User: The target is a jacalin-type lectin domain-containing protein from Phytophthora, possibly just one domain of it. Where does my nanobody sit on it?

Target: MQSRAIAFMCQALVTLALVAHNAVALENGVVLSEVFGGPHGDKYSDMELISPGQEVHSVTIRSNERIDGVGLDVTDPAGTKSTFYHGGGGGDSNTLTLGVNEHITGIEVHWGKYYGHTRVKYICFTTSAGNTLSGGSQTDSVGKDTAPEGYQLGGFVGYAGNELDSVGAIWTSIAPVRA

Starting nanobody: QVQLVESGGGSVQAGGSLRLSCAASGNTFFIQVMGWFRQAPGKEREGVAALKVRGGKTYYADSVKGRFTVSLDNAKNTVYLQMNSLKPEDTALYYCAADDIALVDFELRPKDFDYWGQGTQVTVSA

Here is the predicted structure of the unmutated complex.
């Protein structure tokens, strides 16, 4: 596990990325970040699986020197449980379980070359309570995004295969959105 | 799903200008990148220009840099291609394309775009 100093720095970096969300996307309860990393692997998207108003229970990073995959455990408003997982089964699994009214509101992603292909090398998630989960190895190629007010991490988009090639956040409204 | 409708194609003499428009309709809330591709007779489809909806960063093929300008009207969900100093080799069917993934290290690759228009013909005579 990384030190408290790394977690604190990760949180501070995320809070600066609150600009330029599409107003139309905010009305529908869904906002996408940019996608950080490379275009290798297969395209994936949780866009058809997420539900504004869903409850998010935990986030998982599988990693060692790079990010093998990311996962999110959710329950939709109808009570259906799902795991959104992307990437491979390598690396070590680390999971952050969210508390009552705790939401993931920030993501920081680093990417770089791994065996000649651009891959996600480092991820840090930050919650509304200031908790963090991170994995992998930091690089000089850094991207960050922050959920709009009233939003939380609800899913992922990007490219993946046996490892995580790229990742972007789907921010979903914490409250359900009227049709 | 998402529908893309191009307009503004036509015939011009070399050195002339044209402005293409592409209106997006339907479920456009998640579009993150919009752009232009072209296909000349006997050639493969190639990227021309694109922009990221969030932040407005633009990308151009080397063959059109300095001559073509891509722009977006967010209120109308419409992307434009201003084509100046047109050459006969610009003759092609021009396609509007869009996608819901905007990589930070974006490239103009046809396989990365899920949504396509029907195309508008641009013909540049010598």
């Amino acid at each position: 596990m990384q030190s408290r100093a790394i977690a604190f720095m990760c949180q501070a970096l995320v809070t600066l990325a609150l600009v330029a969300h599409n107003a139309v996307a905010l009305e529908n309860g869904v906002v996408l970040s940019e996608v950080f990393g490379g275009p290798h692997g297969d395209k994936y998207s949780d866009m058809e699986l997420i539900s504004p108003g869903q409850e998010v229970h935990s986030v998982t990073i599988r990693s060692n020197e790079r990010i093998d995959g990311v996962g999110l455990d959710v329950t939709d408003p109808a009570g259906t449980k799902s795991t959104f997982y992307h990437g491979g089964g390598g690396g070590d699994s680390n999971t952050l379980t969210l508390g009552v009214n705790e939401h993931i509101t920030g993501i920081e992603v680093h990417w770089g070359k791994y065996y000649g292909h651009t891959r996600v090398k480092y991820i840090c998630f930050t919650t509304s309570a200031g908790n963090t989960l991170s994995g992998g190895s930091q690089t000089d190629s850094v991207g960050k995004d922050t959920a709009p007010e009233g939003y939380q991490l609800g899913g992922f988009v990007g490219y993946a295969g046996n490892e995580l090639d790229s990742v972007g956040a789907i921010w979903t409204s914490i409250a359900p959105v009227r049709a | 799903q998402v529908q893309l409708v191009e307009s503004g194609g036509g015939s011009v003499q070399a050195g002339g200008s044209l402005r293409l428009s592409c209106a997006a309709s339907g479920n456009t809330f998640f579009i993150q990148v919009m752009g232009w591709f072209r296909q000349a007779p006997g050639k493969e489809r190639e990227g021309v220009a694109a922009l990221k909806v969030r932040g407005g960063k633009t990308y151009y093929a080397d063959s059109v840099k300095g001559r073509f300008t891509v722009s977006l009207d967010n209120a109308k969900n419409t992307v434009y291609l201003q084509m100046n100093s047109l050459k006969p080799e610009d003759t092609a069917l021009y396609y509007c394309a869009a996608d819901d993934i905007a990589l930070v290290d974006f490239e103009l690759r046809p396989k990365d775009f899920d949504y396509w228009g029907q195309g508008t013909q641009v013909t540049v005579s010598a």

Model: It covers strands and loops around the target's Glu34 to Pro39 stretch, Lys43 and Tyr159. All structures and binding outcomes here are computed, not measured. Numbering is sequential along each chain, not an antibody scheme.

User: Suppose the binder gets Phe29Glu and Lys111Arg. In CDR1, Phe29 rests against target Val24 and Asn28; in CDR3, Lys111 grazes target Pro39. What happens?

Model: Binding likely weakens. Glu29 keeps only target Asn28, while Arg111 skims target Pro39 and Gly41. Lost hydrophobic contact may be the cost.

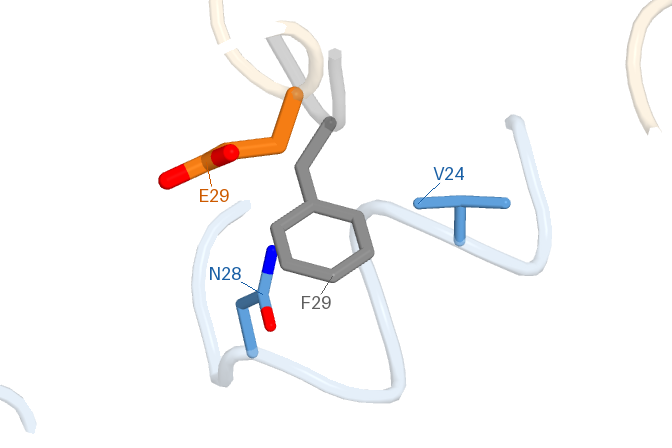
Phe29Glu beside target Val24 and Asn28, with the old side chain gray, the new one orange and target residues blue. Here and below, any dashes link polar atoms that lie close in one sampled model; the text goes by what most predictions agree on, which may be fewer bonds.

User: Would I regret ordering Gln32Leu with Asp114Ser? CDR1's Gln32 touches target Leu32, and CDR3's Asp114 forms a salt bridge with target Lys43.

Model: Probably; predicted binding is far worse. The new leucine still meets target Leu32, as binder Phe30 now does, and Ser114 hydrogen-bonds to target Lys43. These modest changes don't explain so large a drop.

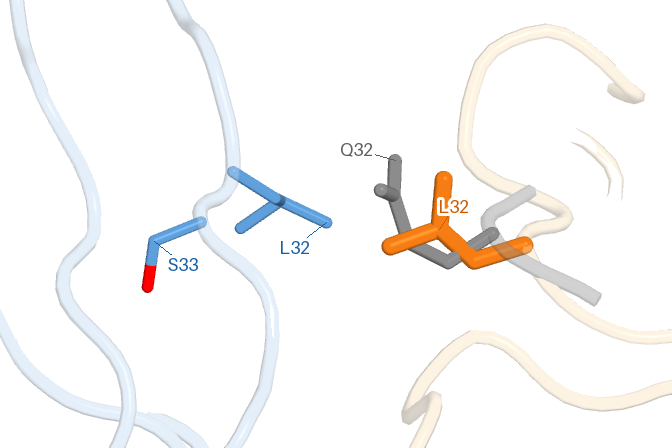
Gln32Leu beside target Leu32 and Ser33.

User: If Phe30Tyr and Asp112Leu are the only differences, does binding stay the same? CDR1's Phe30 contacts target Val30 and Met47; CDR3's Asp112 hydrogen-bonds to target Tyr159.

Model: No, it is predicted to increase, making this variant the current lead. Tyr30 keeps target Met47, and Leu112 settles against target Pro39 as binder Arg109 eases away. Leucine plausibly suits proline's nonpolar ring, though either substitution could be responsible.

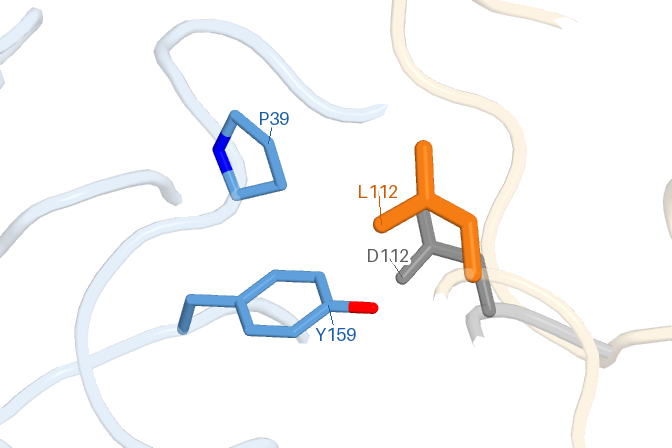
Asp112Leu beside target Pro39 and Tyr159.

User: Suppose I add Asp99Asn and Asp114Leu to that lead. Both CDR3 aspartates form salt bridges with target Lys43.

Model: Binding probably weakens sharply. Asn99 hydrogen-bonds to that lysine, and Leu114 hardly reaches it. Removing two negative charges around a positive side chain is the likely cause.

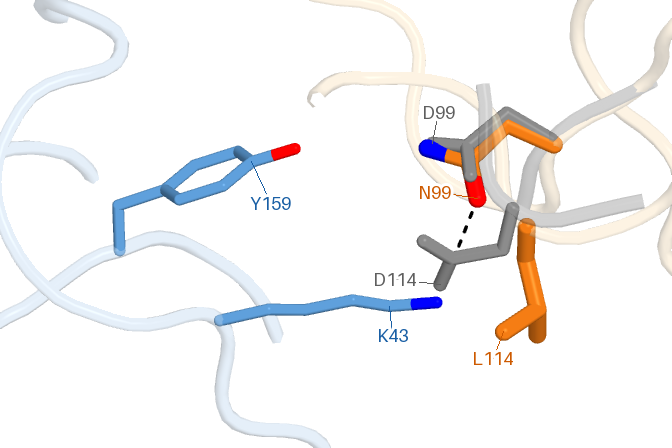
Asp99Asn and Asp114Leu beside target Lys43 and Tyr159.

User: Would I regret Asp99Gly with Leu103Ile? Asp99 pairs with target Lys43, and CDR3's Leu103 lies against target Val35 and Pro39.

Model: Probably; modelled binding gets worse. Ile103 adds target Gly37, Gly38 and Tyr159, and binder Lys111 gains hydrogen bonds to the target backbone. But Gly99 has no lasting contact, and binder Asp105 loses its hydrogen bond to target Trp111. These polar losses may outweigh the gains.

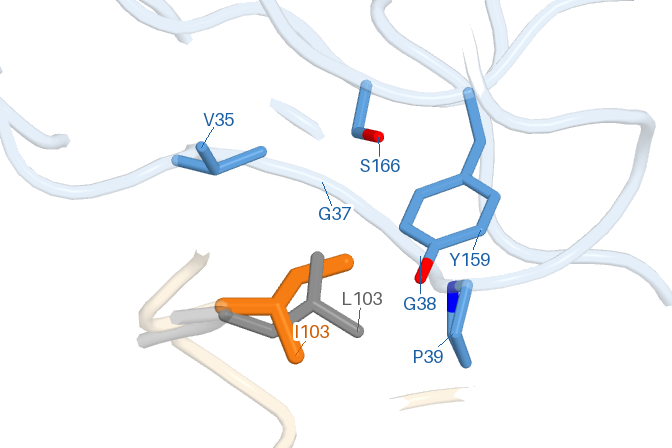
Leu103Ile among target Val35, Gly37, Gly38, Pro39 and Tyr159.

User: With only Arg54Ser and Asp99Asn, does binding hold? CDR2's Arg54 bonds to target Leu32's backbone and pairs with target Asp145, as Asp99 does with target Lys43.

Model: No, it is expected to decrease. Ser54 merely brushes target Asn22, Asn99 hydrogen-bonds to the lysine, and binder Ala102 loses its backbone bond to target Val35. Giving up both salt bridges probably contributes.

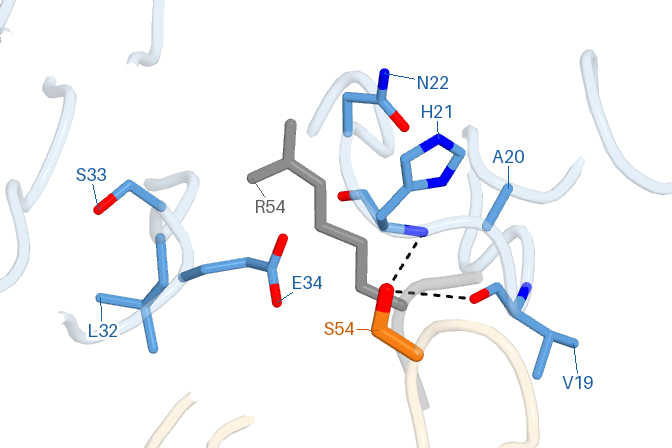
Arg54Ser near target His21, Asn22, Leu32 and Glu34.

User: What happens with Lys52Glu and Leu112Met? CDR2's Lys52 forms a salt bridge with target Glu34, while Leu112 touches target Pro39.

Model: Binding likely falls steeply. Met112 keeps the proline contact, but Glu52 puts a negative charge beside target Glu34, which suggests repulsion.

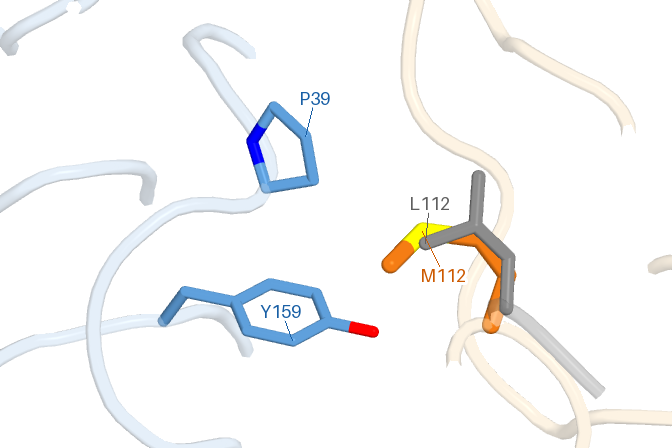
Leu112Met beside target Pro39 and Tyr159.

User: Is Asp99Gln with Leu112Trp an order I'd regret? The originals meet target Lys43 and Pro39, respectively.

Model: Probably; computed binding declines. Trp112 still rests on the proline, and Gln99 hydrogen-bonds to the lysine. A neutral amide again seems a poor replacement for the charge, although tryptophan's bulk may also matter.

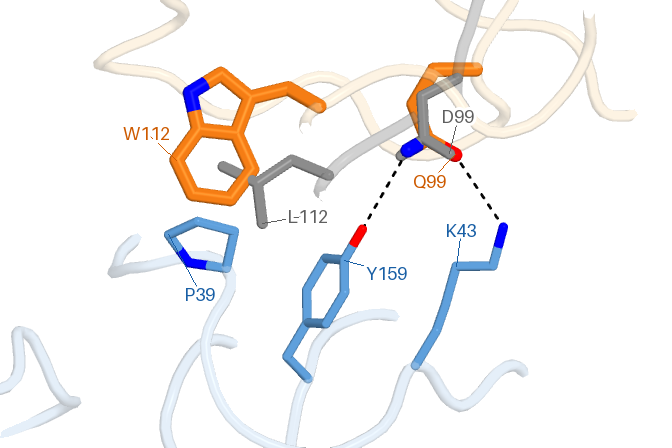
Leu112Trp and Asp99Gln beside target Pro39, Lys43 and Tyr159.

User: Is binding unchanged with just Ala102Asp and Leu103Ala? CDR3's Ala102 makes a backbone-to-backbone hydrogen bond with target Val35, and Leu103 covers target Val35 and Pro39.

Model: No, it is predicted to drop greatly. Both new residues only skim the target, and the backbone bond disappears, as does binder Asp105's bond to target Trp111. An acid near target Glu34 and a shrunken hydrophobic side chain could both loosen the loop.

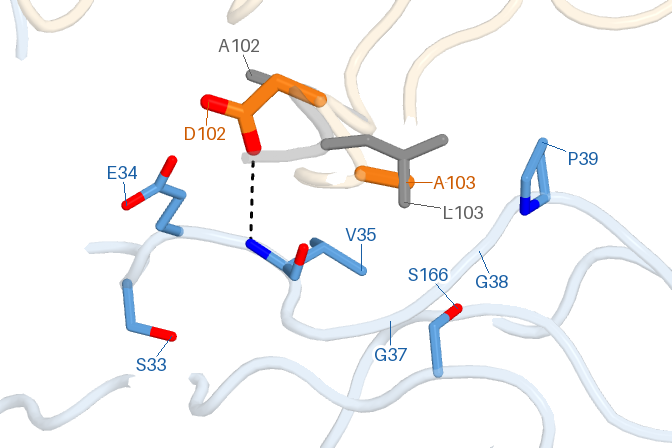
Leu103Ala and Ala102Asp along target Glu34, Val35, Gly37, Gly38 and Pro39.

User: Suppose I introduce Leu103Ile and Leu112Ile. Both leucines touch target Pro39, and Leu103 also meets target Val35.

Model: Binding probably weakens. Ile103 reaches more of the target, and Ile112 adds a hydrogen bond from its backbone to target Lys43. However, binder Asp100 loses its salt bridge to that lysine, and binder Asp105 its bond to target Trp111. Branching close to the backbone may shift the loop.

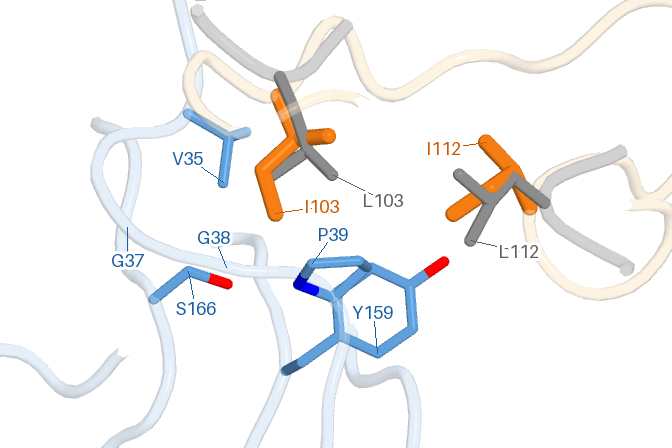
Leu103Ile and Leu112Ile near target Val35, Pro39, Tyr159 and Ser166.

User: Would I regret Asp105Glu with Asp114Phe? In CDR3, Asp105 hydrogen-bonds to target Trp111, and Asp114 pairs with target Lys43.

Model: Not really; predicted binding is about the same, so the current lead stays. Glu105 keeps the bond and leans against the tryptophan, while Phe114 scarcely meets the lysine. Either Asp114's salt bridge is dispensable or the added contact compensates.

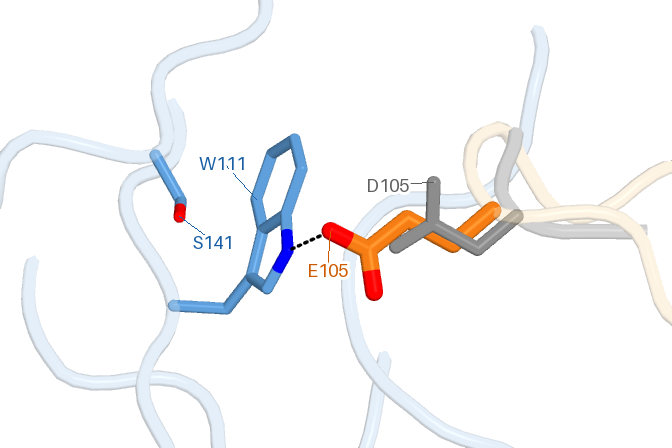
Asp105Glu beside target Trp111 and Ser141.

User: If only Ala102Thr and Asp114Gly differ, does binding hold? Ala102 bonds to target Val35's backbone, and Asp114 bridges to target Lys43.

Model: Yes, it is expected to stay roughly level, and neither is carried forward. Thr102 preserves the backbone bond, Gly114 makes no stable contact, and binder Arg54 loses target Asp145. Binder Lys111 gains a bond to target Pro39's backbone, perhaps offsetting those losses.

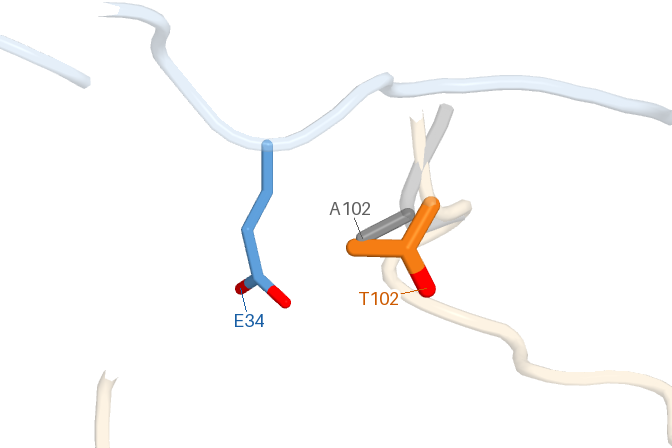
Ala102Thr beside target Glu34.

User: What about Lys52Gly with Leu103Pro? Lys52 pairs with target Glu34; Leu103 sits against target Val35 and Pro39.

Model: Probably little change in binding, leaving the current lead in place. Gly52 loses its salt bridge, as do binder Arg54 and Asp100. Pro103 adds target Gly38, Tyr159 and Ser166, and binder Asp105 bonds to target Gly37 and Thr118, which may compensate. Removing the charge at binder position 52 seems more tolerable than reversing it.

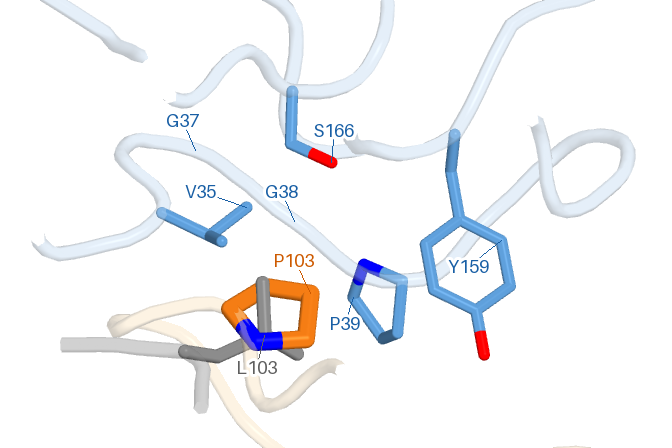
Leu103Pro among target Val35, Gly38, Pro39, Tyr159 and Ser166.

User: Would I regret ordering Ala102Glu with Arg109Trp? Ala102 has its backbone bond to target Val35, and CDR3's Arg109 grazes target Pro39.

Model: Probably; predicted binding is far worse. This variant cannot be placed reliably on the target, so its contacts are unknown. Another acid near target Glu34 may be unfavorable, but that is tentative.

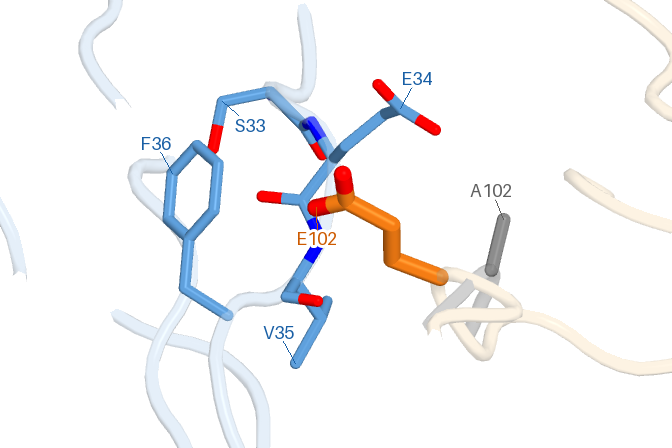
Ala102Glu, with the variant laid onto the earlier design's pose, beside target Ser33, Glu34, Val35 and Phe36.

User: With only Leu103Phe and Val104Ala, does binding stay the same? Leu103 touches target Val35 and Pro39; neighboring Val104 contacts target Glu34, Phe36 and Trp111 and bonds to target Val35's backbone.

Model: No, it is predicted to increase, and this becomes the current lead. Phe103 keeps leucine's contacts and adds target Gly37, Gly38 and Tyr159. Ala104 gives up only target Trp111, against which binder Asp105 now nestles. A flat ring may suit the exposed glycine backbone, with alanine making room, though their effects can't be separated.

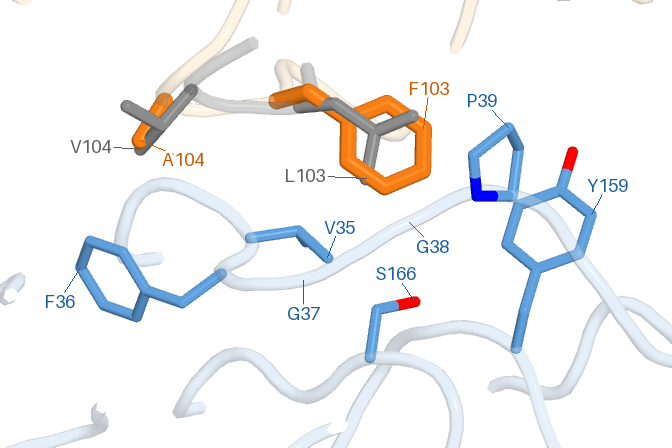
Leu103Phe and Val104Ala along target Val35 to Pro39 and Tyr159.

User: Which design is best overall?

Model: The one carrying Phe30Tyr, Leu103Phe, Val104Ala and Asp112Leu. It is predicted to bind far better than the starting nanobody, with a confidently modelled interface.

Final nanobody: QVQLVESGGGSVQAGGSLRLSCAASGNTFYIQVMGWFRQAPGKEREGVAALKVRGGKTYYADSVKGRFTVSLDNAKNTVYLQMNSLKPEDTALYYCAADDIAFADFELRPKLFDYWGQGTQVTVSA

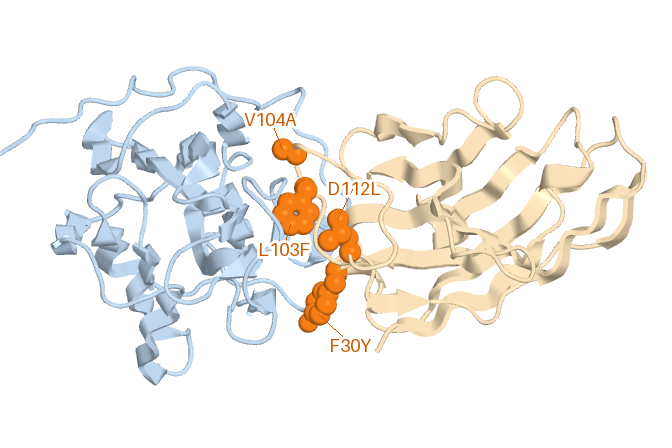
The whole final complex, with the target pale blue, the binder pale orange and side chains that differ from the start as orange spheres.

User: What does this target want from a binder?

Model: The predictions favor a CDR3 whose backbone bonds to target Val35 through small, uncharged residues at 102 and 104. Around them, hydrophobic Ile101, aromatic Phe103 and Leu112 together cover target Val35, Pro39 and Tyr159. They also favor matched polar partners: binder Asp99 and Asp100 at target Lys43, binder Lys52 at target Glu34, binder Arg54 at target Asp145, and an acid at binder 105 bonding to target Trp111. Binder Asp114 appears more negotiable.

Because substitutions come in pairs, each preference is an inference. In the binder, the predictions argue against acids at 52 or 102, a neutral residue at 99, and alanine or isoleucine at 103, even where isoleucine touches more of the target.